# Editing an antibody Fv against an Escherichia SEL1-like repeat protein

Target, a SEL1-like repeat protein from Escherichia (possibly a single domain): MFYYEGLGGITVNKYKAIELLRKSATHGDPVAQHNLALIYSVGTKELPLDNKKAYAWFSAAYAHGLDKSVQYKLKMENRLTPEEFEKARILSKEYIEKYKN

Starting Fv, with heavy (HC) and light (LC) chains each numbered sequentially: VH: DVQLQESGPSLVKPSQTLSLTCSVTGDLIRYRSWSWIRKFPGNRLEYMGYVGDDDDTLYNPSLKSRISITRDTSKNQYYLDLNSVTTEDTATYYCANALLEYWGQGTLVTVSA VL: DIVLTQSPATLSVTPGNSVSLSCRASQSVKGWLHWYQQKSHESPRLLIKAASTLASGIPSRFSGSGSGTDFTLSINSVETEDFGMYFCQQDESLPFTFGGGTKLEIK

Computed backbone of the complex, before any changes:
Amino acid sequence: MFYYEGLGGITVNKYKAIELLRKSATHGDPVAQHNLALIYSVGTKELPLDNKKAYAWFSAAYAHGLDKSVQYKLKMENRLTPEEFEKARILSKEYIEKYKN
Amino acid sequence: DVQLQESGPSLVKPSQTLSLTCSVTGDLIRYRSWSWIRKFPGNRLEYMGYVGDDDDTLYNPSLKSRISITRDTSKNQYYLDLNSVTTEDTATYYCANALLEYWGQGTLVTVSA
Amino acid sequence: DIVLTQSPATLSVTPGNSVSLSCRASQSVKGWLHWYQQKSHESPRLLIKAASTLASGIPSRFSGSGSGTDFTLSINSVETEDFGMYFCQQDESLPFTFGGGTKLEIK
């Protein structure tokens, strides 16, 4: 959706846009996975900030063929405590396997 | 504070494998990704690659057939192996965290007959 | 690969004066441009991250600006300890790349 496009937030149908993005991401679209991760990395009212989920979705996008996602994965890693990294790592393996195309 | 220290030979002959160790203190390497960088004579810096969780690696395409970065979390060390070196691989080698925020002191490796 | 072109290659300055160093990327790196200082016999030291964020422990006379392809490192009132090499580095696109450096030297 267009949240990331610099409009300062999600457009009029923000909830619907996130749900469509989530559907694409869960069907294995690496661009959708990357964009969903971006939203989790900054947070919105409709999708609160979650650095662990951001890490996991960037990891999935990278594993599923979007090479640019790796540097975002590394940037998210830098935000995680050791405990959070352990959870995010487990989650990333789940997302990679479960949400591949 | 996190400290990184490179170690290994300072002289390697052409066609051999250059092998370096980075010892990390003040943090556990298990929870982060770790990089190698080199600086050639003439001040050119080159990012070589990183190693992370489950031995996830990414290598500069210019080196991908010759480079291996591995780790041993029980020793809190990670390693660089660069195969089939030539004199063009003479450089100061640095270890650093993945996003290059903190670096080791560097070790000069000369490749010469 | 994204090429980072730094200019000038050498910059001579009298201590107390201010300078600006340029880094130009061959394609947009958005805000993912970082600045390092390297003095003789030392490892690189991160000065500015993400174009404009001052790294921990770095004096406020250092500042960064820019986005996209054109970036500037500014040093207000250069001190003698500031002489050395300055490198820009991008991590927007793999492989991560560095500029060729600017040498800051005493005039």

All structures and outcomes described here are unverified predictions, computed rather than measured.

## Round 1: HC L99→Y

For HC L99→Y, the prediction was a steep fall in binding. In CDR-H3, the leucine had packed against target L74, K75 and N78, whereas the tyrosine variant could not be placed reliably on the target. The larger, rigid ring probably did not fit this space.

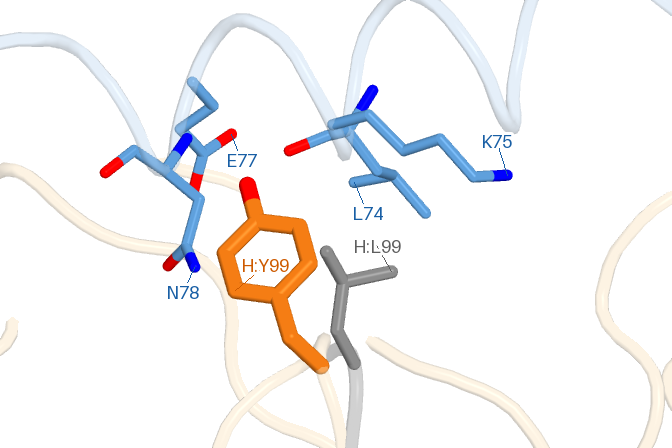
HC L99→Y laid onto the earlier design's pose near target L74, K75, E77 and N78, with the old side chain gray, the new one orange and target residues blue. These views use one predicted model apiece and draw its polar contacts as dashes; the text counts only contacts that most of the models share.

## Round 2: HC L58→N

HC L58→N boosted predicted binding and was carried forward. This CDR-H2 leucine had packed against target V70, which the asparagine only grazed. The contacts did not explain the gain, although the site may suit a polar side chain.

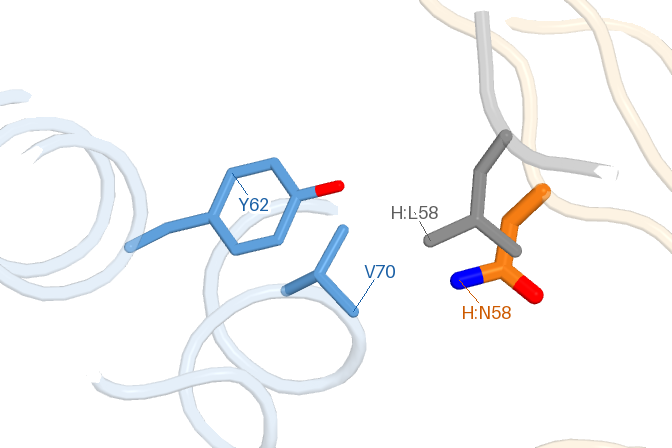
HC L58→N beside target Y62 and V70.

## Round 3: HC S33→N

Relative to the running best, HC S33→N made the Fv a much poorer predicted binder. The CDR-H1 serine had hydrogen-bonded to target E77 through its backbone and side chain. With asparagine, no dependable binding pose emerged, suggesting that the site needed the hydroxyl's small size as well as its polarity.

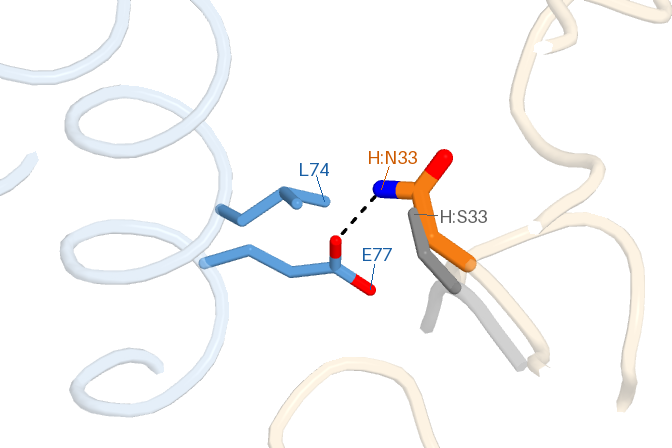
HC S33→N with target L74 and E77.

## Round 4: HC L28→S/D54→W

For HC L28→S/D54→W, the computed verdict was unfavorable. Position 28 in CDR-H1 had no stable target contact with either residue. In CDR-H2, D54 had formed salt bridges with target R89 and K93, and tryptophan merely packed against them. HC R32 gained packing on target E77. Lost charge pairing was the likelier cause, though neither edit was tested alone.

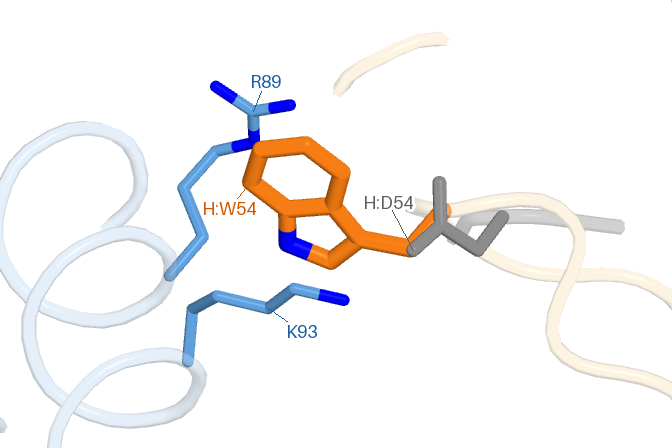
HC D54→W next to target R89 and K93.

## Round 5: LC W32→R

The sequence containing LC W32→R was predicted to bind more loosely. The CDR-L1 tryptophan had packed against target K75, an arrangement that suits an aromatic ring and a lysine. Arginine instead put a positive charge beside K75, and the salt bridge from LC D91 to that lysine disappeared. Repulsion plausibly disturbed the site.

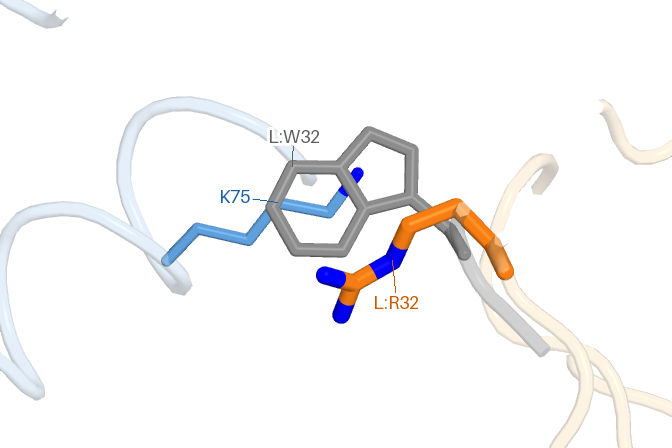
LC W32→R beside target K75.

## Round 6: LC E92→W

For LC E92→W, the prediction was sharply reduced binding. The CDR-L3 glutamate had hydrogen-bonded to target Y72 and, through its backbone, to target Q71. Tryptophan lost these bonds and lay against target K68, while HC R32 gained packing on target E77. The new packing apparently could not replace the polar contacts.

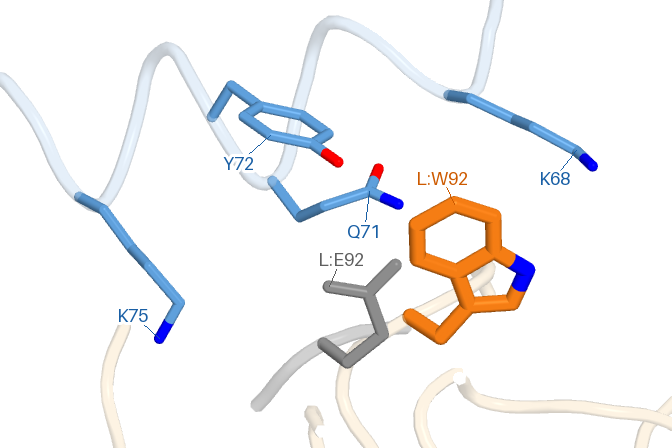
LC E92→W among target K68, Q71, Y72 and K75.

## Round 7: LC G31→N

LC G31→N left predicted binding essentially as it was and was not retained. Neither residue at this CDR-L1 position engaged the target consistently, which probably explained the lack of effect.

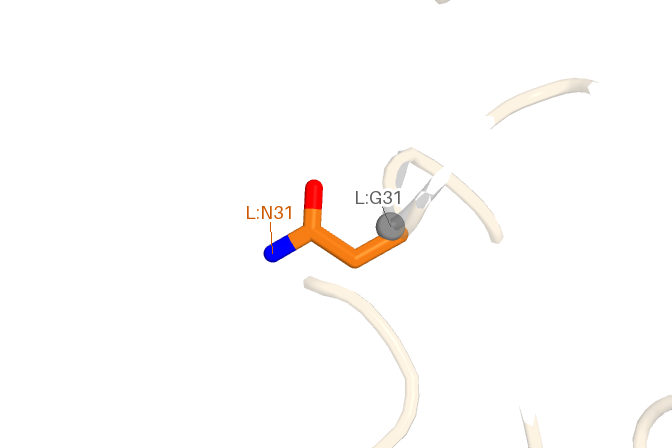
LC G31→N, with no target residue near enough to be drawn.

## Round 8: HC Y31→R/R32→K

Compared with the running best, HC Y31→R/R32→K gave a far weaker predicted binder. In CDR-H1, Y31 had rested on target P82, F85 and E86. Arginine kept the F85 contact and formed a salt bridge with E86, but left P82. Meanwhile, HC R32 had hydrogen-bonded to the backbone of target loop residue L80, whereas lysine only brushed target E77. Losing either the aromatic ring or the backbone bond could have outweighed the new charge pair.

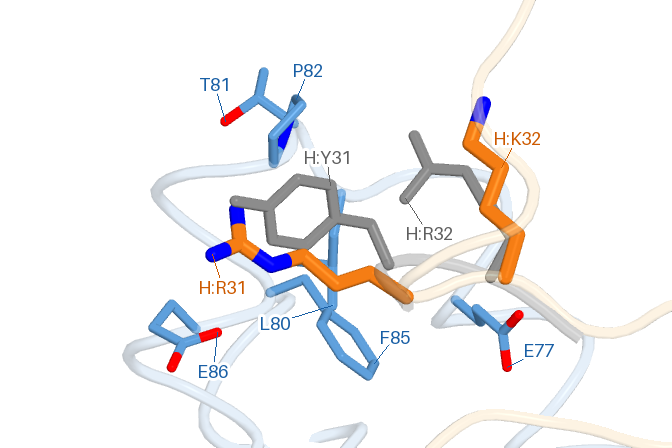
HC Y31→R/R32→K with target E77, L80, T81, P82, F85 and E86.

## Round 9: HC R30→I/Y31→R

The computed verdict on HC R30→I/Y31→R was strongly unfavorable. In CDR-H1, R30 had paired with target E86 while lying near the like-charged target R89; isoleucine made only slight contact with target F85. Of the tyrosine's partners, arginine at HC 31 retained just target P82, and HC D53 also lost its packing on F85. Sharing Y31→R with round 8 cast suspicion on that edit without isolating it.

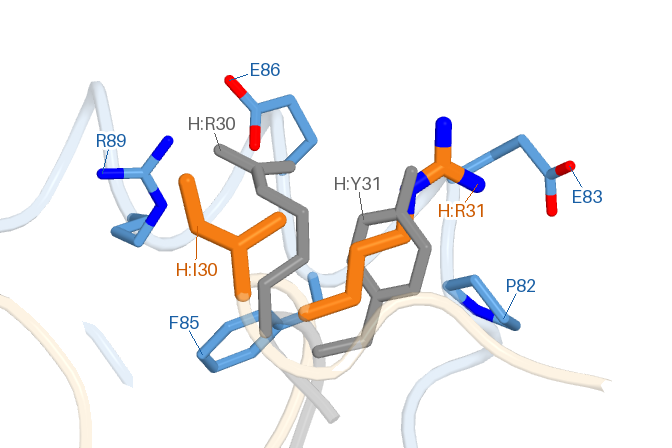
HC R30→I/Y31→R near target P82, E83, F85, E86 and R89.

## Round 10: HC S33→H/D56→W

The sequence containing HC S33→H/D56→W was expected to bind far more loosely. S33 had hydrogen-bonded to target E77, while D56 in CDR-H2 had only skimmed target Y62, V70 and K73. The variant had no reliable pose. As enlarging S33 alone had done the same in round 3, histidine may have been sufficient, leaving the tryptophan's effect unknown.

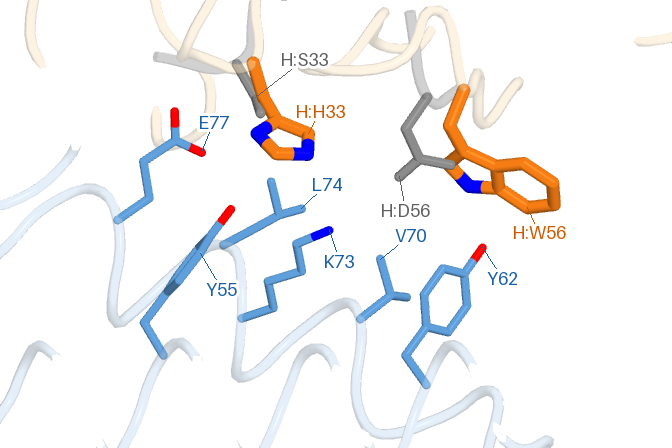
HC S33→H/D56→W with target Y55, Y62, V70, K73, L74 and E77.

## Round 11: HC Y31→A/N58→A

For HC Y31→A/N58→A, predicted binding was down by a wide margin. Alanine at 31 reached target P82 but not F85 or E86, and HC D53 again lost its packing on F85. Position 58 exchanged a faint contact with target V70 for one with target Y62. The missing tyrosine ring seemed the larger loss, although N58→A may have contributed.

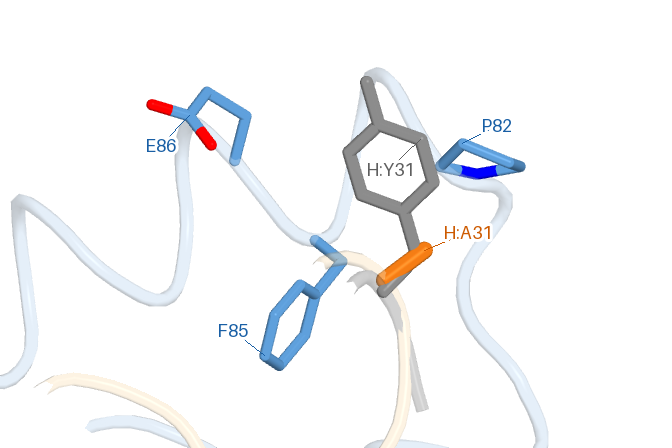
HC Y31→A facing target P82, F85 and E86.

## Round 12: HC N58→L, LC G31→F

HC N58→L/LC G31→F reduced predicted binding. Asparagine had grazed target V70, and the restored leucine lightly touched target Y62 and V70. Phenylalanine at LC 31, like glycine, found no lasting target contact. The decline was consistent with undoing round 2, though a cost from phenylalanine could not be excluded.

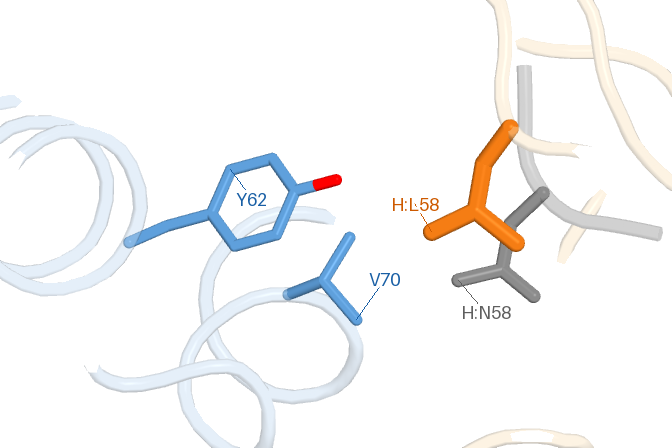
HC N58→L beside target Y62 and V70.

## Round 13: HC R30→K/D56→E

Relative to the running best, HC R30→K/D56→E made the Fv a better predicted binder, and both edits were carried forward. Lysine at 30 gave up arginine's salt bridge with target E86 but escaped its proximity to target R89, only brushing target F85. Where D56 had skimmed the surface, glutamate packed against target Y62 and formed a salt bridge with target K73. Its extra methylene may have improved the reach, but relief of repulsion at position 30 could also have helped.

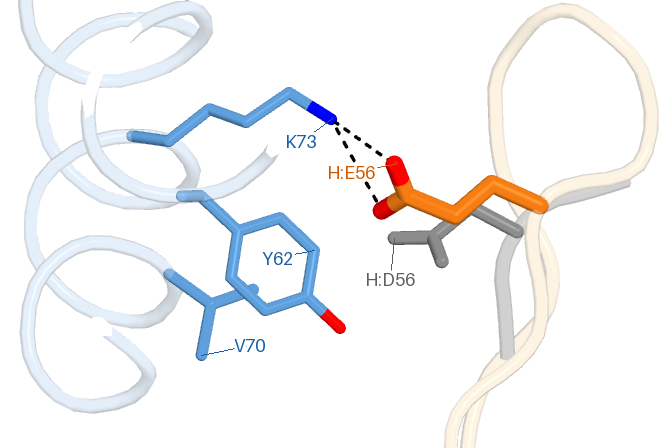
HC D56→E with target Y62, V70 and K73.

## Round 14: HC E56→G, LC E92→Y

For HC E56→G/LC E92→Y, the computed verdict was markedly unfavorable. Glycine abandoned the glutamate's contacts with target Y62 and K73, while tyrosine at LC 92 preserved the backbone hydrogen bond to target Q71.

Other contacts shifted too. HC D53 switched its salt bridge from target R89 to K73, hydrogen-bonded to target Y55 and approached the like-charged target E77. HC L99 lost its packing on target N78, and LC D91 its backbone bond to target K75. Removing the glutamates seemed to unsettle the wider interface, with neither edit separately accountable.

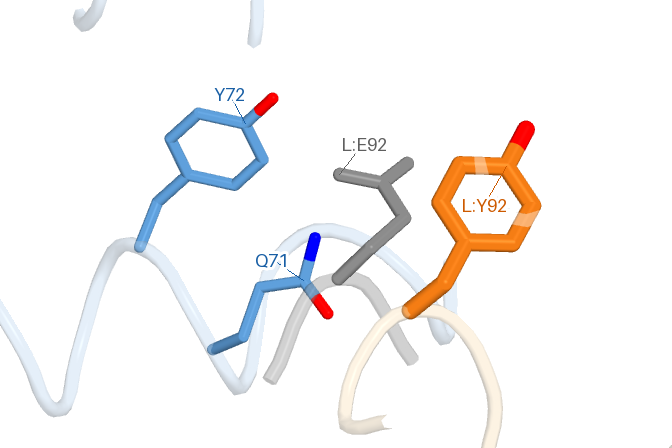
LC E92→Y beside target Q71 and Y72.

## Round 15: HC N58→G, LC K30→G

The sequence containing HC N58→G/LC K30→G bound less tightly in the prediction. In the current running best, N58 hydrogen-bonded to target Y62, which glycine scarcely contacted. In CDR-L1, K30 had just reached target Y72, and its replacement made no stable contact. The lost hydrogen bond was a plausible cause, as was added loop flexibility from either glycine.

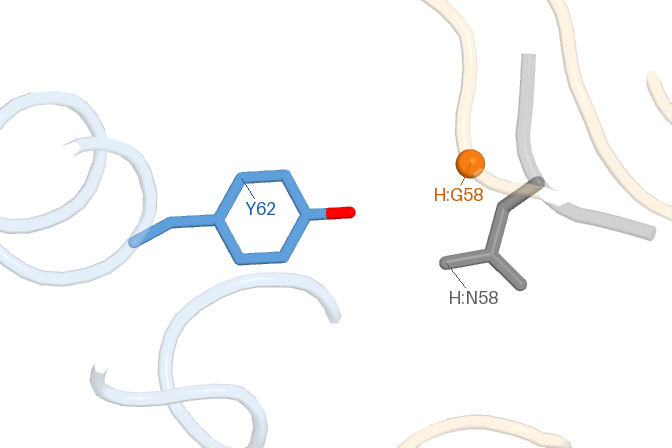
HC N58→G next to target Y62.

## Round 16: HC L99→V

For HC L99→V, the prediction was lower binding. Valine still packed against target K75 and N78 but no longer reached target L74. Together with round 1, this suggested a space matched to leucine, underfilled by valine and overfilled by tyrosine.

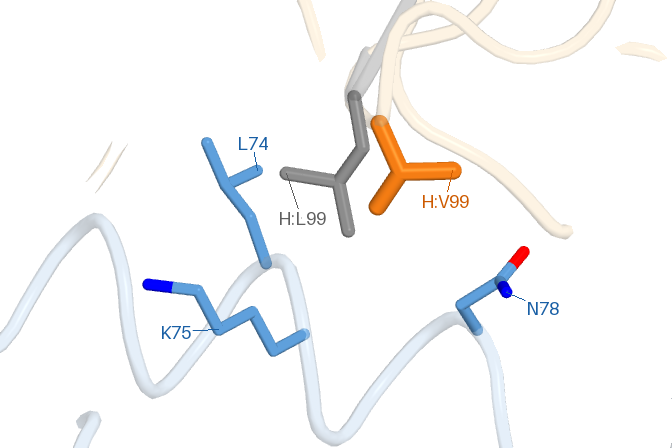
HC L99→V with target L74, K75 and N78.

## Round 17: LC L94→T/F96→P

LC L94→T/F96→P raised predicted binding, and both edits were kept. In CDR-L3, L94 had packed against target V70, whereas threonine lightly touched target D67, V70 and Q71. F96 had only grazed target Q71 and L74, while proline packed against Q71. LC E92 lost its backbone bond to Q71, but HC R32 gained packing on target E77 and N78 and a hydrogen bond to the E77 backbone. The smaller residues may have let the Fv settle differently, although their contributions were not separated.

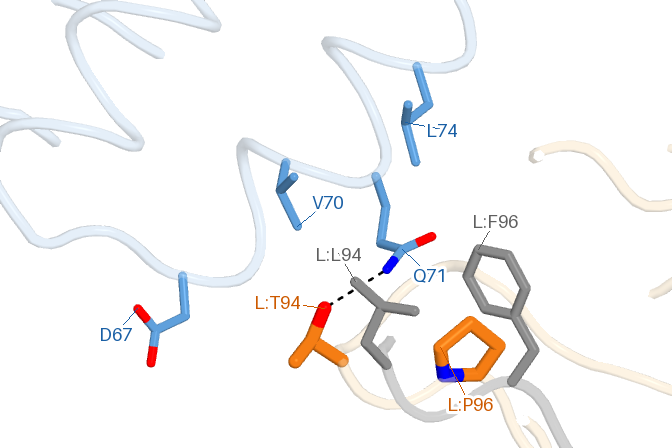
LC L94→T/F96→P among target D67, V70, Q71 and L74.

## The best design and what the target favors

The best design combined HC R30→K/D56→E/L58→N with LC L94→T/F96→P. It had a confidently modelled interface and was predicted to bind far better than the starting Fv.

Final sequence: VH: DVQLQESGPSLVKPSQTLSLTCSVTGDLIKYRSWSWIRKFPGNRLEYMGYVGDDDETNYNPSLKSRISITRDTSKNQYYLDLNSVTTEDTATYYCANALLEYWGQGTLVTVSA VL: DIVLTQSPATLSVTPGNSVSLSCRASQSVKGWLHWYQQKSHESPRLLIKAASTLASGIPSRFSGSGSGTDFTLSINSVETEDFGMYFCQQDESTPPTFGGGTKLEIK

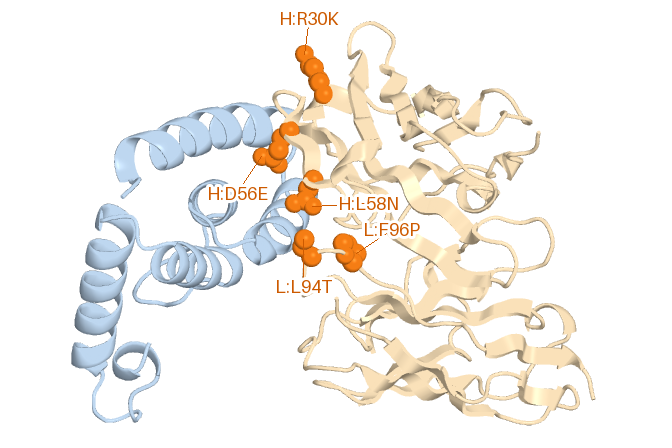
The final complex, with the target pale blue, the binder pale orange and side chains that differ from the start shown as orange spheres.

On this largely helical site, the predictions favored closely fitted side chains: leucine at HC 99 against target L74, K75 and N78, and a small hydroxyl at HC 33 for target E77. They also favored aromatic rings at HC 31, over target P82, F85 and E86, and at LC 32, against target Y72 and K75. HC R32 bound the target backbone at E77 and L80. HC Y50 and A98, never edited, added packing around target L74.

Acidic residues suited the target's positive charges, with HC D53 and D54 meeting R89 and K93, HC E56 meeting K73, LC D91 meeting K75, and LC E92 meeting K68. Asparagine was preferred at HC 58, near target Y62. Threonine and proline at LC 94 and 96, near target V70 and Q71, were favored as a pair.

The predictions argued against enlarging HC S33, resizing HC L99, placing a positive charge beside target K75, or trading interface acids for bulky aromatics. Every variant lacking HC Y31 also fared much worse, although each carried a second edit.